The target is a YolD-like family protein from Staphylococcus.

Target sequence: MQHYPNNSKRFNQYIIDQNKITRPVLSDDQLAELNIRLHEALQYAQPVEVKFYNNGFVDSVRLTIYRIDAINYEIDGYVYNQQQRQKISIFDILDIVLLP

Starting antibody Fv, numbered sequentially along each chain: VH: EVQLVESGGGLVQPGGSLRLSCAASGYTFGLYAINWVRQAPGKGLEWVGDIFPSSGRINYNQNFKDRFTISRDKSKNTAYLQMNSLRAEDTAVYYCARINLDDGSRPGWAYWGQGTLVTVSS VL: DIQMTQSPSSLSASVGDRVTITCRASESIERIPPIIINWFQQKPGKAPKLLIYSADELQSGVPSRFSGSGSGTDFTLTISSLQPEDFATYYCHQRYGKTAAFGQGTKVEIK

Here is the predicted structure of the unmutated complex.
Amino acid sequence: MQHYPNNSKRFNQYIIDQNKITRPVLSDDQLAELNIRLHEALQYAQPVEVKFYNNGFVDSVRLTIYRIDAINYEIDGYVYNQQQRQKISIFDILDIVLLP
Amino acid sequence: EVQLVESGGGLVQPGGSLRLSCAASGYTFGLYAINWVRQAPGKGLEWVGDIFPSSGRINYNQNFKDRFTISRDKSKNTAYLQMNSLRAEDTAVYYCARINLDDGSRPGWAYWGQGTLVTVSS
Amino acid sequence: DIQMTQSPSSLSASVGDRVTITCRASESIERIPPIIINWFQQKPGKAPKLLIYSADELQSGVPSRFSGSGSGTDFTLTISSLQPEDFATYYCHQRYGKTAAFGQGTKVEIK
Repeated sequence: MQHYPNNSKRFNQYIIDQNKITRPVLSDDQLAELNIRLHEALQYAQPVEVKFYNNGFVDSVRLTIYRIDAINYEIDGYVYNQQQRQKISIFDILDIVLLP
Repeated sequence: EVQLVESGGGLVQPGGSLRLSCAASGYTFGLYAINWVRQAPGKGLEWVGDIFPSSGRINYNQNFKDRFTISRDKSKNTAYLQMNSLRAEDTAVYYCARINLDDGSRPGWAYWGQGTLVTVSS
Repeated sequence: DIQMTQSPSSLSASVGDRVTITCRASESIERIPPIIINWFQQKPGKAPKLLIYSADELQSGVPSRFSGSGSGTDFTLTISSLQPEDFATYYCHQRYGKTAAFGQGTKVEIK
């Protein structure tokens, strides 16, 4: 039987580290499609679900985009179920789905 | 320099059809909606509909949905308004316009064409 | 579809007057950004010109005597000191979701 670390804190960190991924690299076609979806969502104030890379994991959030920040390479969104603003780096965005 | 140029207006009989064109230049055509807006003589602005050229998403004012069709040709950077079953009350100047929100590089702004006159008369 | 009702339909004013134009949405415009309420100025024979976007943001190059405010159903364009070049027709405009609409317009005339 393989011996794992006995410290439960270290074991939990070991499992977390083994499940982390590196930042996915998107193709030029994928990036172009995301840009189209960003502009469409902004144009119509359409809610989106954004999938993004976050420190080794893929997270998602539902928001409306109210600004694209071309200087800091971010989107500014409003997370309506939390009544909070959220910024997401454009370089972290993996997918955008326009919601009905 | 962003430019929108309408064309295709003219005199048409009631029940007739006409296609308007909106030629766009000076920007990335696919990333901004093009709106059709009309103004009857002495009257206010009336939104007809819009199209987002990259996805082909189209929205209509319900008053026009059965008679008017919006389309685009991405290779020509041109949007179209096909008007069928025309009536006297469709007499108006027809504009195409980009009405934009803040996209991070520029505050909100709007670009309008010069308008093209459609006259529906017996 | 959200309709916009402007008032007044017309007004007469003198140079230097404070002018207020109101626009009421048929449904509450949600407070979730972006608030897509715009104000346009139109002079005879010309295409409209954007003055105010997002309810209260002044367009680049528009004089600071113009301001916008409001939320929910009620939105206002204010001209703090009317100038000769401000005699025109003003339109509110909304875009929310699938449709857009203009108010019927307010003609500002010289007294």

Nothing here was measured: every structure and every effect on binding is a model's prediction.

## Variant 1

Q: What do VH p.Asn59Ile/p.Ser105Leu and VL p.Ile36Val do to the starting design?

A: Predicted affinity holds level, so the start remains the incumbent. VH Ile59 packs on target Tyr44, and VH Leu105 reaches target Ala70. However, the shorter VL Val36 lets go of target Ala45, and the backbones of VH Ala33 and Ile99 lose their hydrogen bonds to target Gln43. Gains and losses may cancel.

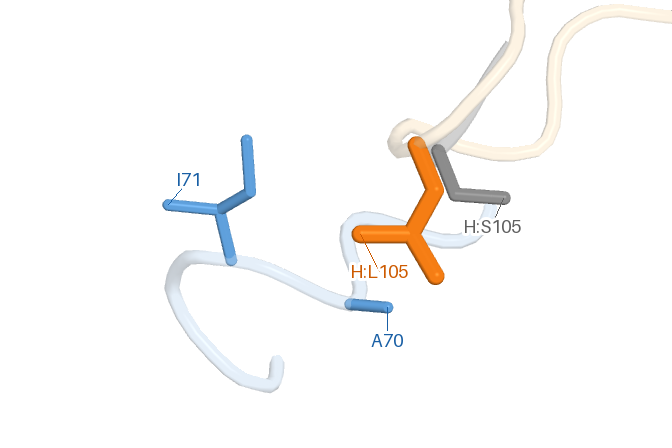
VH p.Ser105Leu near target Ala70 and Ile71, with the old side chain gray, the new one orange and target residues blue. These views use one predicted model apiece and draw its polar contacts as dashes; only those that persist from model to model count as bonds in the text.

## Variant 2

Q: How does VH p.Phe52Met/p.Asp102Phe fare with VL p.Arg95Val?

A: It is predicted to bind far worse and is dropped. In CDR-H2, Phe52 lies across His39, Glu40 and Tyr44 of a target helix. Methionine keeps the first two but misses Tyr44, from which VL Val95 also retreats. VH Phe102 trades target Arg67 for Ile68. Thinner packing around Tyr44 is a plausible cost.

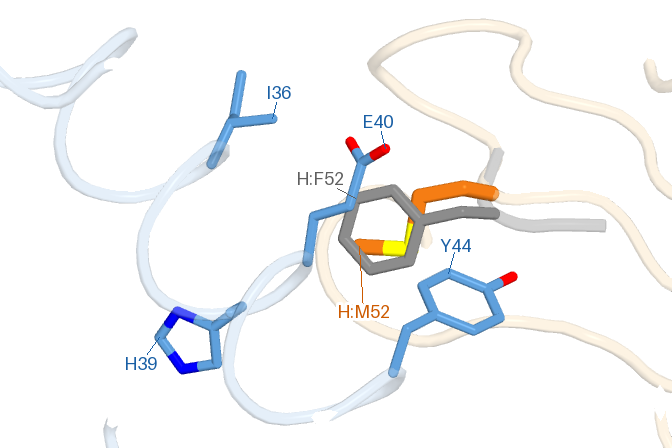
VH p.Phe52Met with target Ile36, His39, Glu40 and Tyr44.

## Variant 3

Q: What about VH p.Leu31Gln/p.Asn59Lys/p.Asp102Trp?

A: The calculation strongly disfavors it, and the incumbent stays. In CDR-H1, Leu31 packs on target Ile36 and His39, whereas polar glutamine only grazes the helix. VH Trp102 leaves target Arg67. VH Lys59 settles on target Tyr44, but VH Arg57 loses both that ring and its hydrogen bond to target Gln46. Any of these losses could contribute.

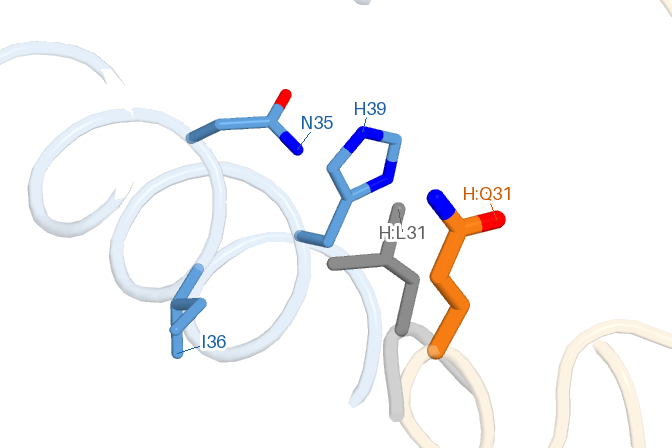
VH p.Leu31Gln with target Asn35, Ile36 and His39.

## Variant 4

Q: What follows from VH p.Phe52Arg with VL p.Ile32Tyr/p.Gly97Leu?

A: Predicted affinity falls sharply, and none is kept. The complex cannot be placed reliably, so there are no new contacts to read. Exchanging the VH Phe52 ring for a flexible, charged chain may disrupt packing on the target helix, though the mutations are not separated.

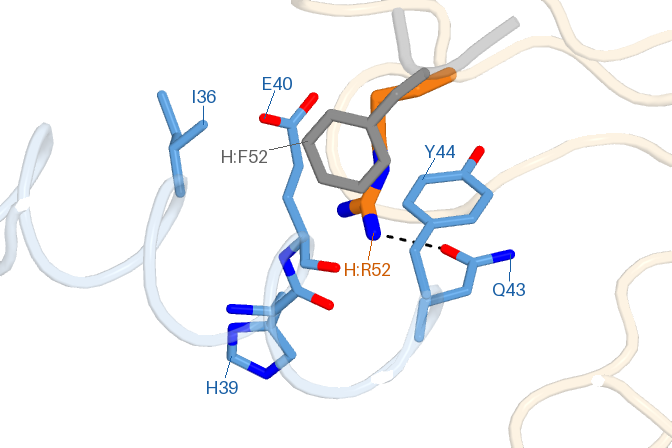
VH p.Phe52Arg with target His39, Glu40, Gln43 and Tyr44.

## Variant 5

Q: Does VH p.Asp102Asn/p.Asp103Pro with VL p.Ile32Gln change anything?

A: The predicted effect is neutral, and the incumbent stands. In CDR-H3, Asn102 retains target Arg67, adds Leu42 and hydrogen-bonds to the target's Ile68 backbone, while VH Gly104 loses its own bond there. VH Pro103 makes only glancing contact, and VL Gln32 gives up target Thr64 and Tyr78. The charge on VH Asp102 appears dispensable.

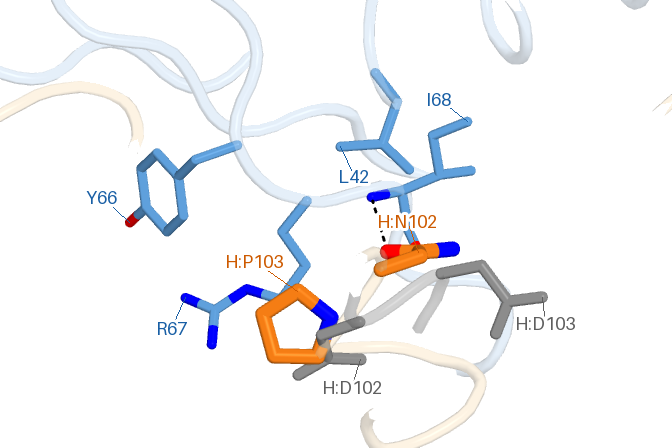
VH p.Asp102Asn/p.Asp103Pro with target Leu42, Tyr66, Arg67 and Ile68.

## Variant 6

Q: How do VH p.Ser54Ala and VL p.Ile32Tyr perform together?

A: The pair is predicted to bind better and becomes the incumbent. VH Ala54 packs on target Ile36 as serine did, and dropping the hydroxyl may suit that nonpolar neighbor. VH Phe52 gains target Gln43, while VH Ala33 and Ile99 lose contacts with it. VL Tyr32 leaves target Thr64 and Tyr78 without finding a steady partner. The contacts do not clearly explain the gain.

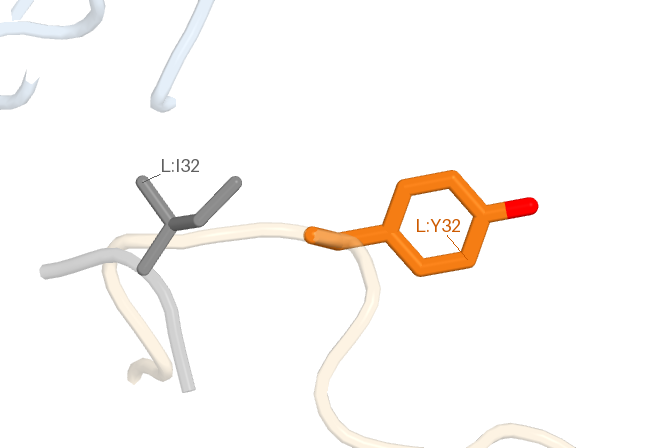
VL p.Ile32Tyr, with the old binder laid onto the new pose and no target residue close enough to draw.

## Variant 7

Q: What happens with VH p.Tyr32Ser/p.Asp50Lys/p.Phe52Leu?

A: The predicted effect is strongly negative, so the incumbent remains. No dependable pose emerges. In the incumbent, VH Tyr32 only brushes the helix, but VH Asp50 hydrogen-bonds to target Tyr44 and VH Phe52 packs against it. Reversing the charge of one partner while removing the other's ring could dismantle that site.

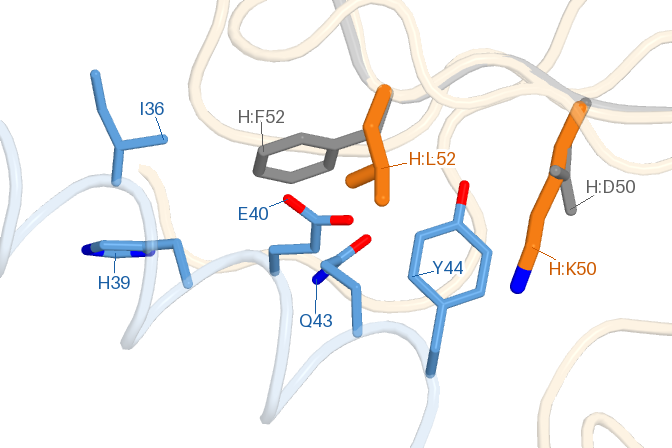
VH p.Asp50Lys/p.Phe52Leu laid onto the earlier design's pose, with target His39, Glu40, Gln43 and Tyr44.

## Variant 8

Q: What comes of VH p.Ile51Phe with VL p.Gly97Leu?

A: Predicted binding is about the same, and neither is adopted. VH position 51 stays marginal to the interface. In CDR-L3, Leu97 goes beyond glycine's light touch, forming a backbone-to-backbone hydrogen bond with target Tyr44 and packing on Gln46. Possibly offsetting this, VL Pro33 loses its backbone bond to target Thr64, and VL Pro34 leaves target Tyr66.

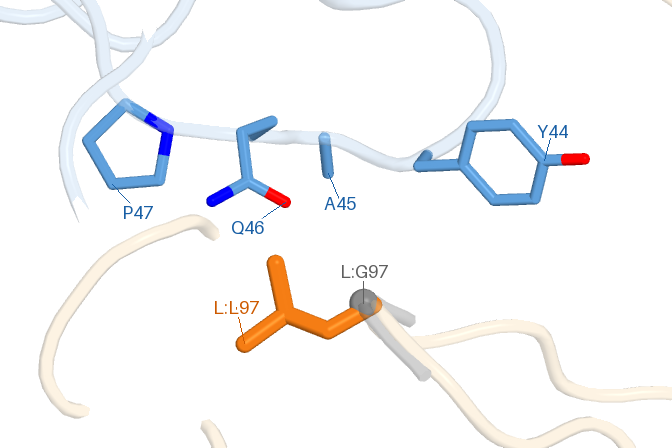
VL p.Gly97Leu with target Tyr44, Ala45, Gln46 and Pro47.

## Variant 9

Q: Where does VH p.Ile99Val/p.Ser105Gly with VL p.Gly97Gln land?

A: The calculation favors it, making it the new incumbent. The smaller VH Val99 packs on target Gln43, which isoleucine was only skimming, and the VH Leu31 backbone now bonds to Gln43 too. Flexible VH Gly105 takes over the backbone bond to target Ile68 from VH Gly104.

VL Gln97 engages target Tyr44 and Gln46 as leucine did. Its amide may suit this polar loop better, but the credit belongs to the trio.

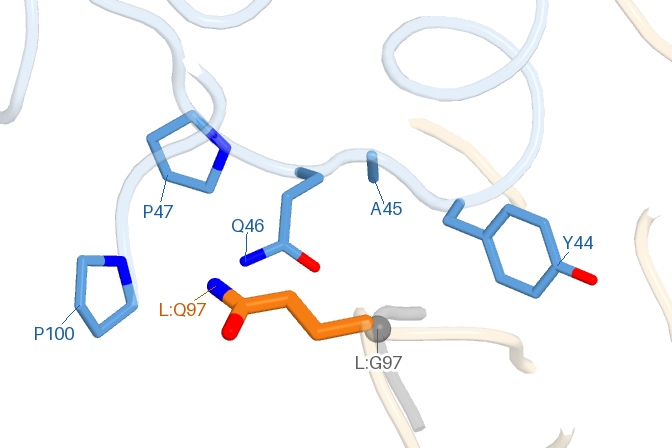
VL p.Gly97Gln with target Tyr44, Ala45, Gln46 and Pro47.

## Variant 10

Q: What is the effect of VH p.Ser55Thr/p.Gly104Ser with VL p.Arg31Asp?

A: Predicted affinity rises, and all three are carried forward. VH Thr55 preserves serine's hydrogen bond to target Glu40. VH Ser104 takes the Ile68 bond from VH Gly105, replacing glycine's backbone bond to target Arg67. VL Asp31 has no steady contact, where arginine had little.

Elsewhere, VH Leu101 gains target His39 and Gln43, and VL Tyr32 reaches target Tyr78, although VH Arg106 and Pro107 each shed packing. The benefit may come indirectly, from resettled loops.

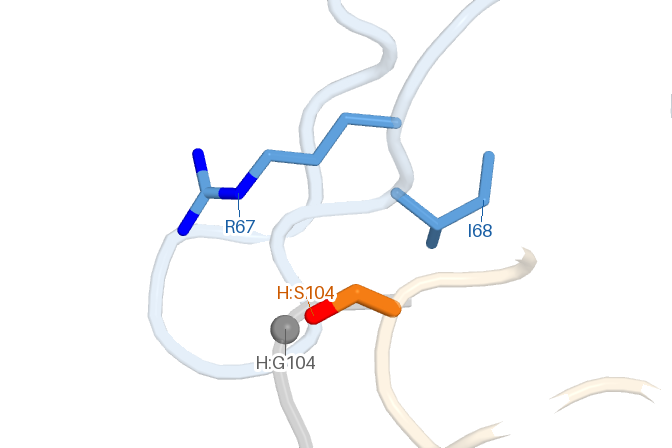
VH p.Gly104Ser with target Arg67 and Ile68.

## Variant 11

Q: How is VH p.Ala33Val/p.Phe52Thr with VL p.Arg95Asn judged?

A: It is expected to hurt and is set aside. VH Val33 adds packing on target Gln43. VH Thr52 hydrogen-bonds to target Glu40 but cannot cover His39 and Tyr44, and VL Asn95 hardly reaches Tyr44. As in variant 2, changing VH Phe52 and VL Arg95 together uncovers that ring, and new polar contacts seem not to compensate.

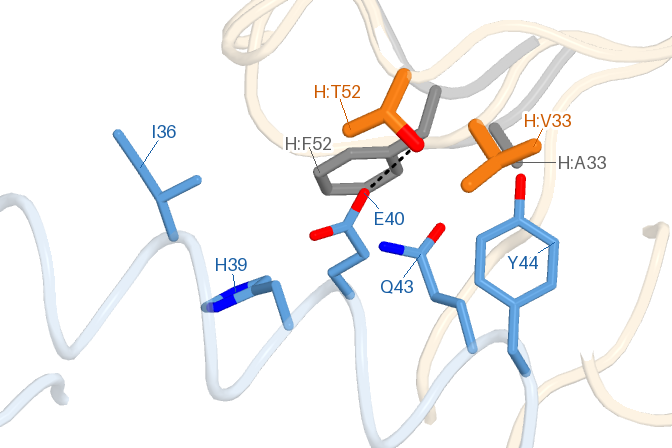
VH p.Ala33Val/p.Phe52Thr with target His39, Glu40, Gln43 and Tyr44.

## Variant 12

Q: What does VH p.Leu31Met/p.Ile51Val with VL p.Tyr32His bring?

A: The calculation shows no real preference, so the incumbent continues. VH Met31 keeps leucine's contacts and adds target Asn35. Set beside the earlier glutamine, this suggests that a nonpolar chain is what matters here. VH Val51 remains peripheral, while VL His32 holds target Tyr78 but loses Tyr80.

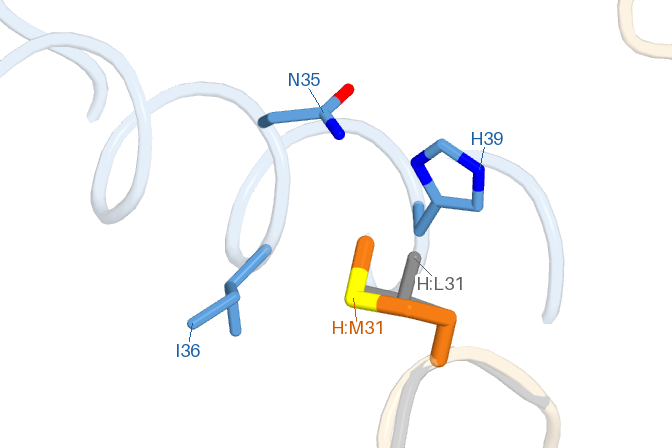
VH p.Leu31Met with target Asn35, Ile36 and His39.

## Variant 13

Q: And VH p.Tyr32Phe/p.Ala54Leu/p.Pro107Thr?

A: This variant is predicted to bind worse and is not kept. Each position retains its target partner: His39 for VH Phe32, Ile36 for VH Leu54 and Gln43 for VH Thr107. VL Pro33 loses its bond to target Thr64, but that also happens in neutral variants, so the contacts leave the decline unexplained. Crowding by leucine or a looser CDR-H3 without proline is possible.

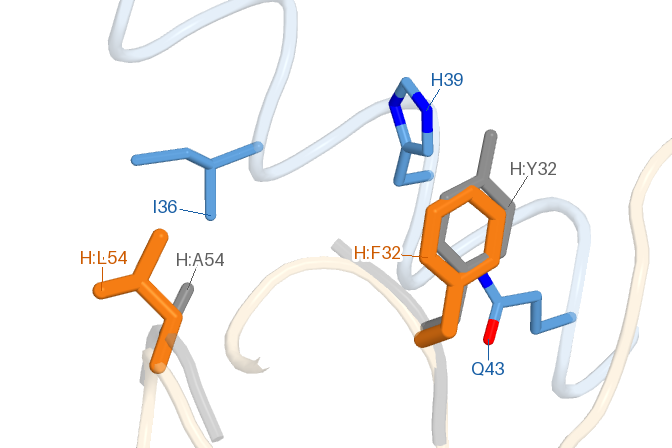
VH p.Tyr32Phe/p.Ala54Leu with target Ile36, His39 and Gln43.

## Variant 14

Q: How does CDR-H3 respond to VH p.Ser104Arg/p.Gly105Asp?

A: The predicted effect is negative, leaving the incumbent in place. VH Arg104 forms a salt bridge with target Asp69, but it also sits against the positive target Arg67, and the backbone bond to Ile68 disappears. VH Asp105 finds no steady partner. Repulsion and the lost backbone pairing may outweigh the bridge.

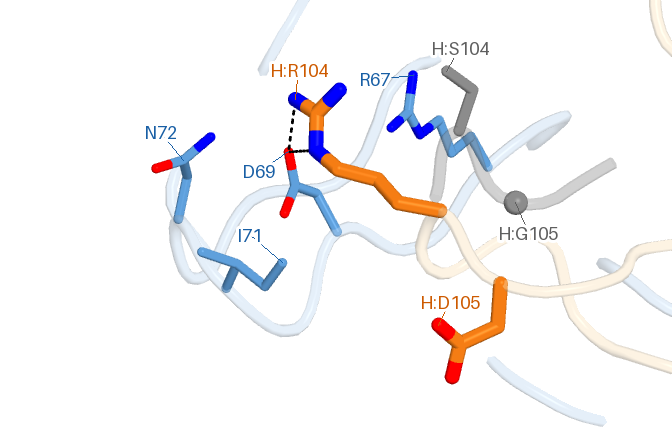
VH p.Ser104Arg/p.Gly105Asp near target Arg67 and Asp69, with the old binder laid onto the new pose.

## Variant 15

Q: What results from VH p.Arg57Leu with VL p.Arg95Gly?

A: Predicted affinity falls, and both arginines stay. VH Arg57 packs on target Glu40 and Tyr44, forms a salt bridge with Glu40 and hydrogen-bonds to Gln46. Leucine, lacking charge or side-chain donors, keeps only Tyr44. VL Gly95 has no side chain to lay against that ring. Either loss could account for the result.

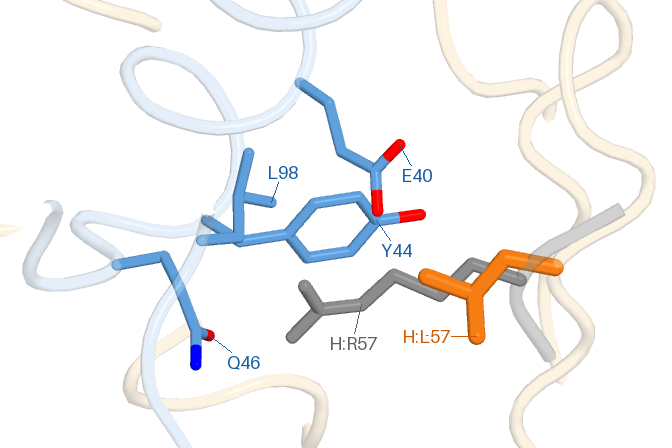
VH p.Arg57Leu with target Glu40, Tyr44, Gln46 and Leu98.

## Variant 16

Q: What do we get from VH p.Tyr32Phe with VL p.Ile36Leu/p.Ile37Leu?

A: Predicted binding is essentially unchanged, and so is the incumbent. VH Phe32 still packs on target His39, and VL Leu36 on target Tyr44 and Ala45. VL position 37 stays out of contact. CDR-H3 shifts, passing the Ile68 bond to VH Gly105. Since VH Phe32 is tolerated here, variant 13's decline more likely involves its other mutations.

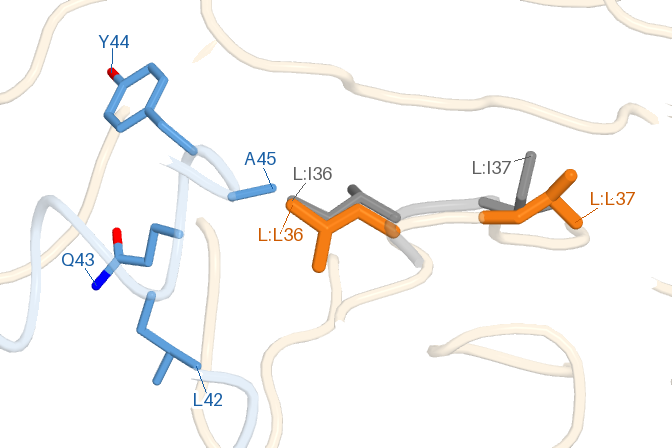
VL p.Ile36Leu/p.Ile37Leu with target Leu42, Gln43, Tyr44 and Ala45.

## Variant 17

Q: How do VH p.Ala54Phe/p.Arg57Trp and VL p.Pro34Leu work out?

A: They are expected to hurt badly and are discarded. VH Trp57 reaches target Leu98 but gives up the Glu40 salt bridge, the Gln46 hydrogen bond and the Tyr44 packing. VL Leu34 gains target Tyr78 while leaving Ala45, Ile65 and Tyr66, which compact proline touched. VH Phe54 still meets only target Ile36. The added bulk apparently fails to replace what is lost.

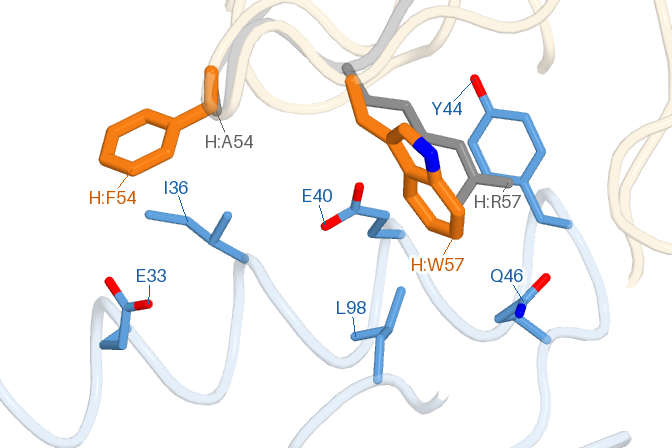
VH p.Ala54Phe/p.Arg57Trp with target Ile36, Glu40, Tyr44, Gln46 and Leu98.

## What this target wants

The best design is variant 10, which is predicted to bind far better than the start, with a confidently modelled interface. It carries VH p.Ser54Ala/p.Ser55Thr/p.Ile99Val/p.Gly104Ser/p.Ser105Gly and VL p.Arg31Asp/p.Ile32Tyr/p.Gly97Gln.

Final sequence: VH: EVQLVESGGGLVQPGGSLRLSCAASGYTFGLYAINWVRQAPGKGLEWVGDIFPATGRINYNQNFKDRFTISRDKSKNTAYLQMNSLRAEDTAVYYCARVNLDDSGRPGWAYWGQGTLVTVSS VL: DIQMTQSPSSLSASVGDRVTITCRASESIEDYPPIIINWFQQKPGKAPKLLIYSADELQSGVPSRFSGSGSGTDFTLTISSLQPEDFATYYCHQRYQKTAAFGQGTKVEIK

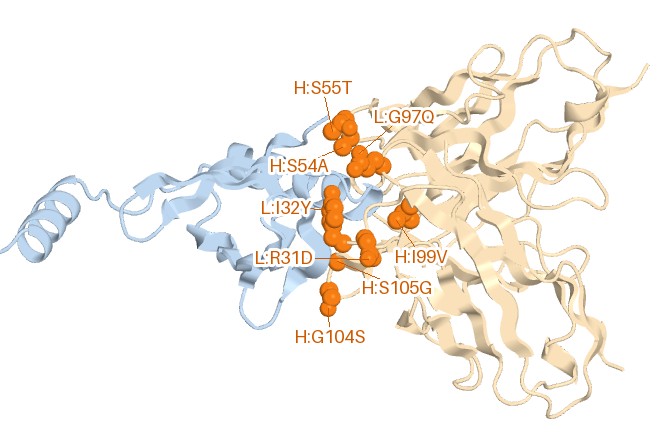
The final complex, with the target pale blue, the binder pale orange and side chains that differ from the start as orange spheres.

Because mutations came in groups, preferences at single positions are inferences. The predictions favor a close grip on the target helix from Ile36 to Tyr44. Around Tyr44, that means an aromatic ring at VH 52, a hydrogen-bond acceptor at VH Asp50 and the long side chain of VL Arg95. Target Glu40 is matched by the positive charge of VH Arg57 and a hydroxyl at VH 55.

Along the rest of the helix, the predictions favor leucine or methionine at VH 31, small alanine at VH 54, and packing on target Gln43 from VH Val99, Leu101 and Pro107. Further out, they favor small residues at VH 104 and 105 for backbone pairing with target Ile68, glutamine at VL 97 beside target Gln46, and VL Pro33 and Pro34 against the target strand around Tyr66.

The calculation disfavors every variant that replaces VH Phe52, VH Arg57 or VL Arg95. It also argues for avoiding bulk at VH 54, large aromatics at VH 102 and a positive charge at VH 104, beside target Arg67.